# Substitutions in a minibinder against a mycothiol-dependent maleylpyruvate isomerase metal-binding domain-containing protein

An arginine on one of the target's loops marks this site, pairing with binder aspartates beside a stretch of aromatic and aliphatic side chains. The target is a mycothiol-dependent maleylpyruvate isomerase metal-binding domain-containing protein, and the 79-residue minibinder meets it mainly through its third and fourth helices and C-terminal loop. All structures here are computed, so every effect on binding is a prediction rather than a measurement.

Target sequence: MLVKEDYTFVLEKDMNALVAACLEDPEAQVLACPDWNNADLLDHVIMVWGFACAQVKATNPEKPARAEIIEGQDDLDLEVLANTVLGNLYEALALCDPTQPAWNWSPDLTCGFWIRRMTHETAIHRWDAENAIGKQAEIHSDISLDTLAEVIEMAMQFHIGGPVAEFPKGTLHVHCTDADGEWLLTSSGSDLVVTREHAKADVAARGTASDLALWLWRRGDAGVEFFGDQSLLNAWTSLVP

Starting binder sequence: MIDKLLEYIEENFPDDPDFKELYEKVKENAEKYDSGEISLRQLRRIASDLTFDVMYEKGASKEDVKDLLVLIYLYHPRN

A model of the two together, with the target as the first chain:
């Protein structure tokens, strides 16, 4: 089971690597976000990091806080702005008690949510930034299983507007080849049960935790083996973010 | 992101005058972004401030504002 320091260790590395990749070639096209180059990606994460930092500092689980305004931020060099926002978020997460209250959109109204969400958000976008400049990247092995768990156990079941009301009928099995990761998703159409078990299913996917996580976060299916009916598999993947 | 935000407002708050005002102001600033007058970061900050104004000044529920904030901060174009 991961503890705060497992997340913040990887988060610090990924935040710095993300900023570095975006600044190395700000014009590089982000494959997974086709309307964006790396400068746009960096703008995106600056806004996300600032918003997360505000929620952690406000400690109000009932009401979201406005992102902090950095004085003169519209006139700051992008590198200076990015590193300032990076430092503010990292410090806030490193110092917070994971159980302290914080607003967010999940059932877990604590800073622990933000620690996990920001680690995964930053890991995926670090991959995006490095992929854009031609580096072979993967989600760091220390957190890749948990990044996969988040999409399966949360993002596929809750969308904008609330819980998902309709799922594909049948079963999907997801199997990690390099870590202890097994999920069986079973649905009657209106109800979804997710269990941690190895089982035959109507459709299955297997690969490394990093490759599976990238697949379910819509970064392509390189390295993933699929079994079963493709139309049913497409129905399941339509639920990912 | 802005297209999804505008679509969400239209679909979910079609008769709410406060959210209609939000829609129009966001659309106006999206046109400024398209013309190069403002940056993406400026557009997102404007959308965020307007969403908070609806919540704090007009009394919109936290549930109504939640999805808008997720769209503004966490949604990004794919496919």
């Amino acid at each position: 089971m991961l503890v705060k320091e497992d997340y913040t260790f990887v988060l610090e590395k990924d935040m710095n690597a993300l900023v570095a990749a975006c600044l190395e070639d700000p014009e590089a096209q982000v494959l997974a976000c086709p309307d964006w180059n790396n400068a746009d990606l960096l703008d995106h994460v600056i806004m996300v990091w600032g918003f997360a930092c505000a929620q952690v500092k406000a400690t109000n689980p009932e009401k979201p806080a406005r992102a902090e305004i950095i004085e003169g931020q519209d006139d700051l060099d992008l590198e200076v702005l990015a590193n300032t926002v990076l430092g503010n978020l990292y410090e806030a997460l490193a110092l917070c008690d994971p159980t302290q209250p914080a607003w967010n959109w999940s059932p877990d109204l604590t800073c622990g949510f933000w620690i996990r969400r920001m680690t995964h958000e930053t890991a995926i976008h670090r991959w995006d930034a490095e992929n854009a400049i031609g580096k072979q990247a993967e989600i760091h092995s220390d957190i890749s299983l948990d990044t996969l768990a988040e999409v399966i156990e949360m993002a596929m079941q809750f969308h904008i507007g609330g819980p998902v009301a309709e799922f594909p009928k049948g079963t999907l099995h997801v199997h990690c080849t390099d870590a202890d990761g097994e999920w069986l998703l079973t649905s009657s159409g209106s109800d979804l049960v997710v269990t941690r078990e190895h089982a035959k299913a109507d459709v299955a996917a297997r690969g490394t935790a990093s490759d599976l996580a990238l697949w379910l976060w819509r970064r392509g299916d390189a390295g993933v083996e699929f079994f079963g009916d493709q139309s049913l598999l497409n129905a399941w993947t339509s639920l990912v973010p | 992101m802005i297209d999804k935000l505008l679509e969400y407002i239209e679909e979910n708050f079609p008769d709410d005058p406060d959210f209609k005002e939000l829609y129009e102001k966001v659309k106006e600033n999206a046109e400024k972004y398209d013309s190069g007058e403002i940056s993406l970061r400026q557009l997102r900050r404007i959308a965020s401030d307007l969403t908070f104004d609806v919540m704090y000044e007009k009394g919109a529920s936290k549930e109504d504002v939640k999805d808008l904030l997720v769209l503004i901060y966490l949604y990004h174009p794919r496919n």

Each design is compared with the parent sequence, meaning the best one so far.

## Y8S and D49Y

In predicted binding, the Y8S/D49Y design falls far short of the parent sequence. Binder Tyr8, on helix 1, rests against target Ile160, while the smaller serine finds no stable partner. On helix 3, binder Asp49 forms a salt bridge and a backbone hydrogen bond with target Arg66, which tyrosine only grazes. Either loss could be costly, and their shares cannot be separated. Neither substitution is kept.

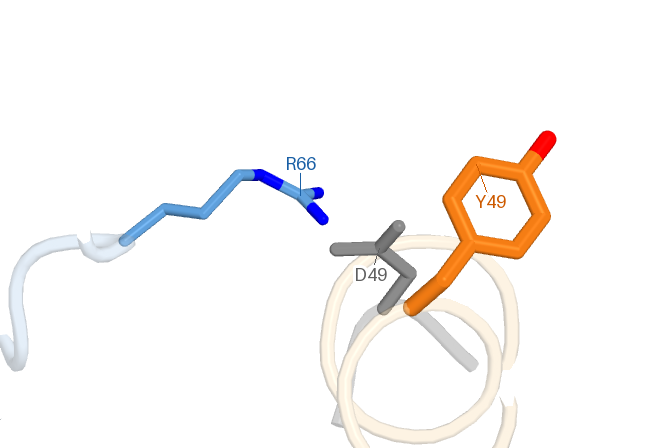
D49Y beside target Arg66, with the old side chain in gray, the new one in orange and target residues in blue. The close-ups each come from a single predicted structure, whose polar contacts are dashed; the description keeps to bonds found in a majority of the models.

## K62V

With K62V, the binder is predicted to bind the target more readily. Binder Lys62, on helix 4, forms a salt bridge with target Glu62. Valine gives that up and settles against target Lys63, Pro64 and Trp103. A compact nonpolar group probably gains more from the proline and indole rings than a flexible lysine gains from its ion pair. K62V joins the parent sequence.

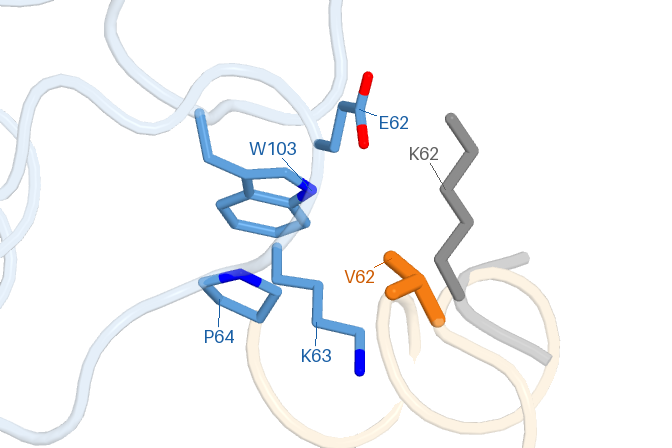
K62V with target Glu62, Lys63, Pro64 and Trp103.

## K66M and R78A

For K66M with R78A, computed binding is steady. On helix 4, binder Lys66 lies against target Trp103, and methionine reaches Trp105 as well. In the binder's terminal loop, Arg78 hydrogen-bonds to the backbone of target Val240 and Pro241 but sits near the positive Arg218; alanine contacts only target Ala32. Relief of that repulsion may offset the lost bonds. The parent sequence stands.

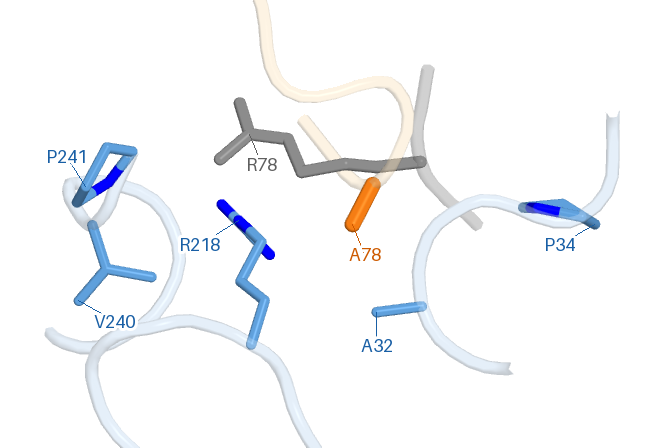
R78A with target Ala32, Pro34, Arg218, Val240 and Pro241.

## L74F

When L74F is modeled, the complex is stabilized. Binder Leu74, on helix 4, touches target Val48 and Trp105. Phenylalanine keeps these and extends to target Phe51, Trp114, Met118 and Glu121. The larger ring appears to fill an aromatic-rich pocket that leucine only partly occupies. L74F is carried forward.

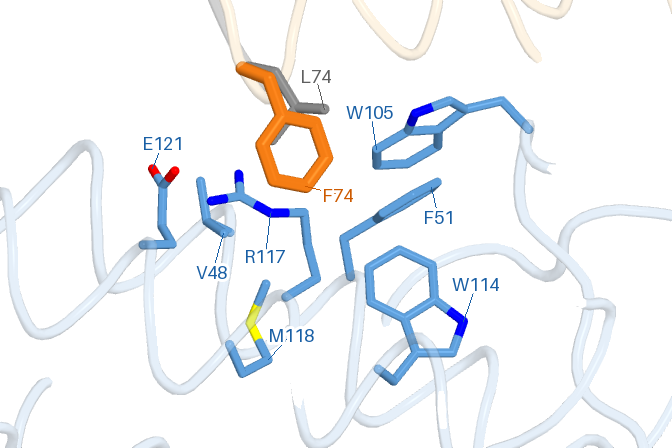
L74F among target Val48, Phe51, Trp105, Trp114, Arg117, Met118 and Glu121.

## R45I and I72A

R45I with I72A has no appreciable effect on predicted binding. Binder Arg45, on helix 3, forms a salt bridge with target Asp74, whereas isoleucine simply leans on Gln73 and Asp74. Binder Ile72, on helix 4, only brushes target Met47, so alanine has little contact to lose. The salt bridge may be worth little, as is common where water competes for the charges. Neither substitution is adopted.

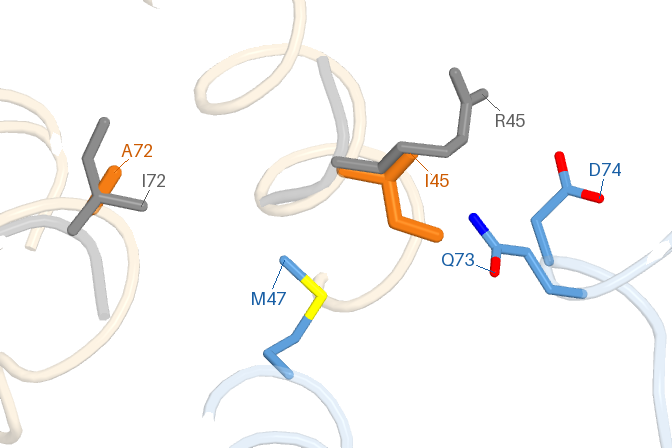
R45I and I72A with target Met47, Gln73 and Asp74.

## Q42K and P77E

For modeled binding, Q42K with P77E is inconsequential. Binder position 42, on helix 3, touches target Asp74 as either glutamine or lysine, and the added charge yields no salt bridge. In the terminal loop, binder Pro77 sits against target Cys33, Asp35 and Trp36, while glutamate merely skims that target loop. A new backbone hydrogen bond between binder Asn79 and target Ala32 may compensate. The parent sequence is unchanged.

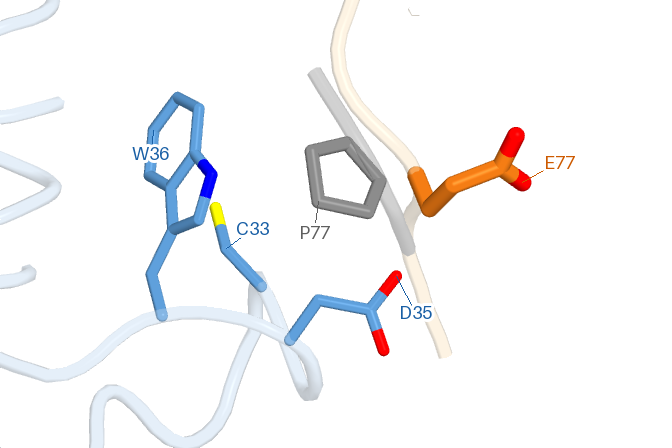
P77E with target Cys33, Asp35 and Trp36.

## V62Y

The V62Y design underperforms the parent sequence in predicted binding. Binder Val62 nestles against target Lys63, Pro64 and Trp103, but tyrosine contacts only target Glu62. Lysine also met Glu62 from this position, which suggests that long or bulky side chains turn away from a recess suited to a small one. Valine stays.

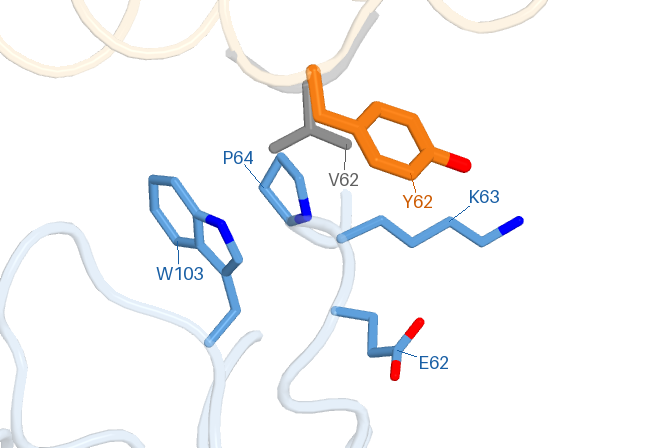
V62Y with target Glu62, Lys63, Pro64 and Trp103.

## R44M and Y56E

Carrying R44M and Y56E, both on helix 3, the binder is expected to bind more readily. Binder Met44 covers target His44 and Met47 as arginine did, without bringing a charge to that surface. Binder Tyr56 hydrogen-bonds to the backbone of target Pro64; glutamate instead forms a salt bridge with target Arg66. Binder Leu40 also gains contact with target Trp36 and Asp40. Better charge matching at either position could explain the gain, but neither substitution is tested alone. Both enter the parent sequence.

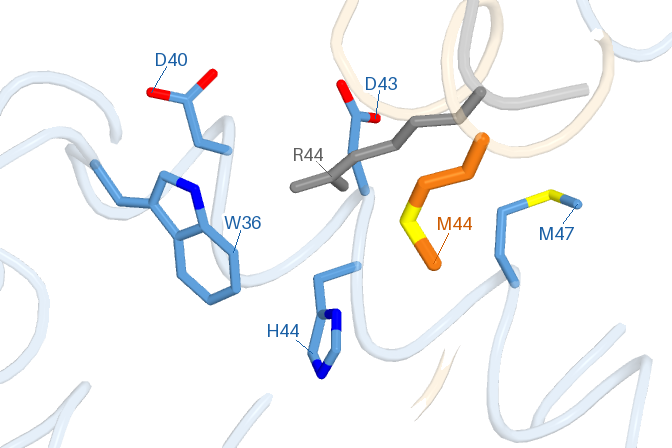
R44M with target Trp36, Asp40, Asp43, His44 and Met47.

## Y73F

For Y73F, predicted binding holds level. On binder helix 4, either ring lies against target Met47, Val48, Phe51 and Ala67. The hydroxyl seems to add little in these nonpolar surroundings. Tyrosine is retained.

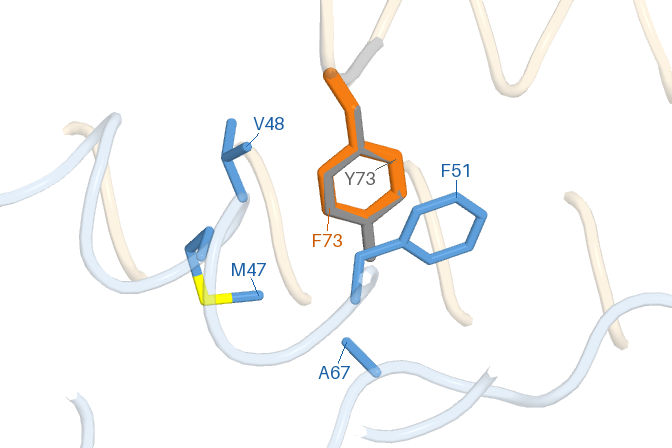
Y73F with target Met47, Val48, Phe51 and Ala67.

## F52Q and F74M

When F52Q and F74M are modeled together, the complex is essentially unaffected. Binder Phe52, on helix 3, spans target Phe51 and Pro64 through Arg66; glutamine keeps the Arg66 contact and hydrogen-bonds to the Pro64 backbone. Binder Met74 retains target Val48, Trp105 and Met118 and adds Arg117, but loses Phe51, Trp114 and Glu121. Methionine may fill enough of the pocket, or the new hydrogen bond may hide a loss. The parent sequence keeps both phenylalanines.

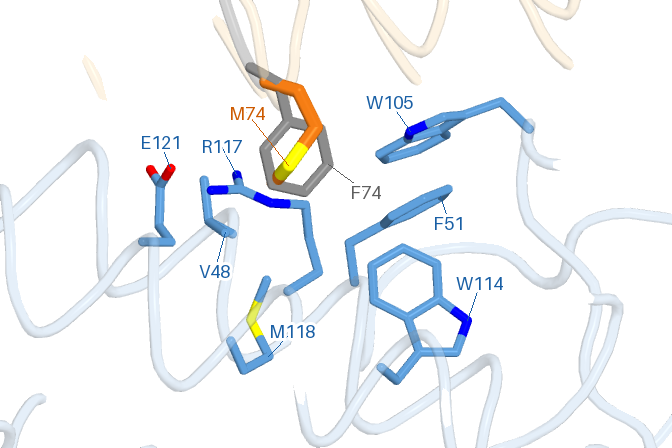
F74M among target Val48, Phe51, Trp105, Trp114, Arg117, Met118 and Glu121.

## L71M

L71M leaves computed binding about the same. On binder helix 4, leucine and methionine both meet target Ile160, consistent with an even exchange of similarly sized nonpolar groups. Leucine remains.

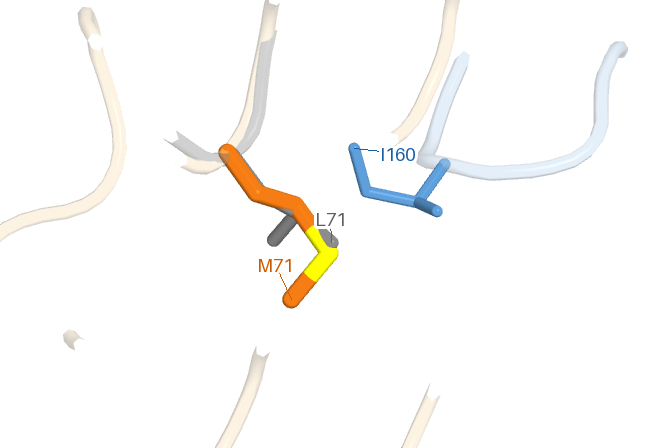
L71M beside target Ile160.

## L71I and H76M

For predicted binding, L71I with H76M makes little difference. Binder Ile71 preserves the contact with target Ile160. In the terminal loop, binder Met76 takes over the histidine's contacts with target Cys33, Trp36 and His125 and adds Ala32, so this packing apparently needs no imidazole ring. Neither substitution is kept.

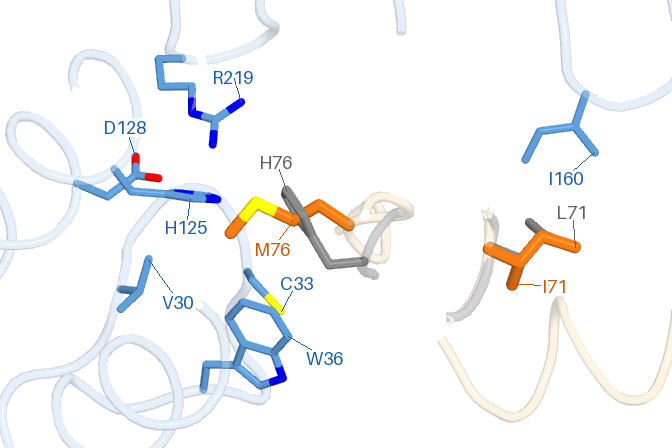
H76M and L71I with target residues including Cys33, Trp36, His125 and Ile160.

## N79S

The N79S design parallels the parent sequence in modeled binding. The binder's last residue touches target Pro34 as either asparagine or serine, so the shorter polar side chain seems to sacrifice little. Asparagine stays.

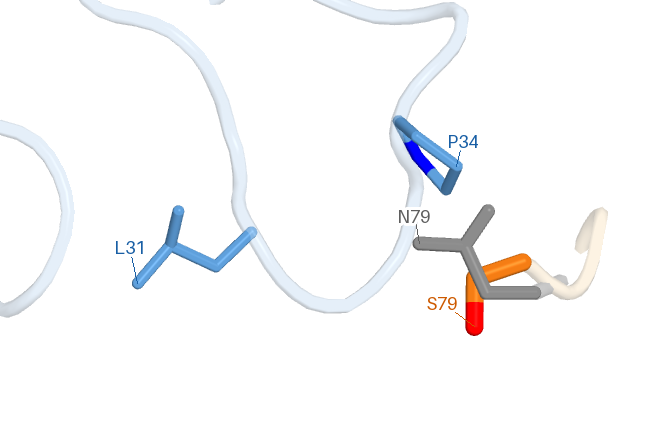
N79S with target Leu31 and Pro34.

## H76E

With H76E, the binder is predicted to bind as before. Binder Glu76 stays against target Cys33 and His125, hydrogen-bonds to the latter and forms a salt bridge with target Arg219. It also loses the histidine's contact with target Trp36 and approaches the negative Glu121. These gains and costs plausibly cancel, and histidine is retained.

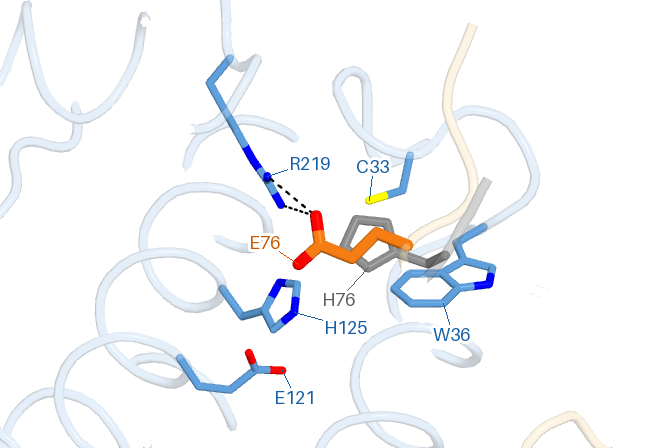
H76E with target Cys33, Trp36, Glu121, His125 and Arg219.

## F52I

For F52I, expected binding is steady. Binder Ile52 keeps target Arg66 but gives up the ring's contacts with target Phe51, Pro64 and Ala65. Binder His76 gains a hydrogen bond to target His125, though the contacts do not clearly explain why the loss costs so little. The substitution is not adopted.

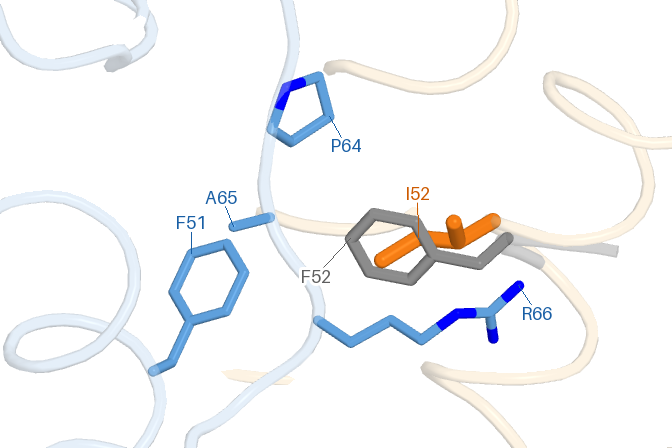
F52I with target Phe51, Pro64, Ala65 and Arg66.

## R44M, Y56E, K62V and L74F together

The best design overall combines these four substitutions, and its predicted binding is far better than that of the starting sequence, with a confidently modeled interface.

Final binder sequence: MIDKLLEYIEENFPDDPDFKELYEKVKENAEKYDSGEISLRQLMRIASDLTFDVMEEKGASVEDVKDLLVLIYFYHPRN

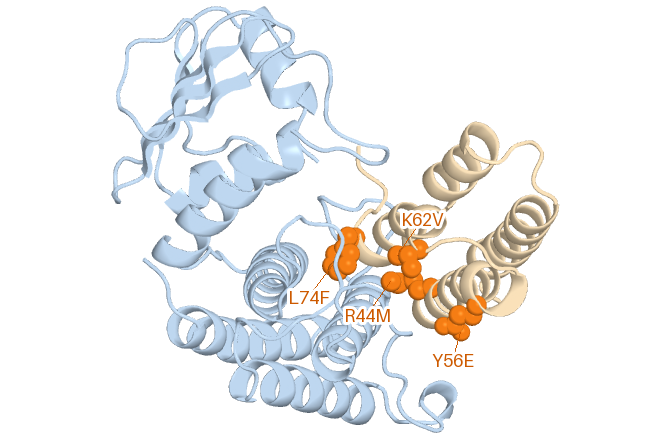
The whole final complex, with the target in pale blue, the binder in pale orange and the R44M, Y56E, K62V and L74F side chains as orange spheres.

The predictions most clearly favor well-fitted nonpolar side chains on binder helix 4. Position 62 suits a small branched residue against target Pro64 and Trp103, and position 74 suits phenylalanine reaching toward target Trp114 and Met118, with methionine tolerated alongside F52Q. On helix 3, they favor Met44 together with Glu56, which joins binder Asp49 and Asp53 around target Arg66.

Binder positions 52, 71 and 73 and the terminal loop accept the alternatives tried without predicted gain, even when a salt bridge is added. The models argue against lysine or tyrosine at binder position 62, and most strongly against giving up both the Tyr8 contact with target Ile160 and the Asp49 pairing with target Arg66.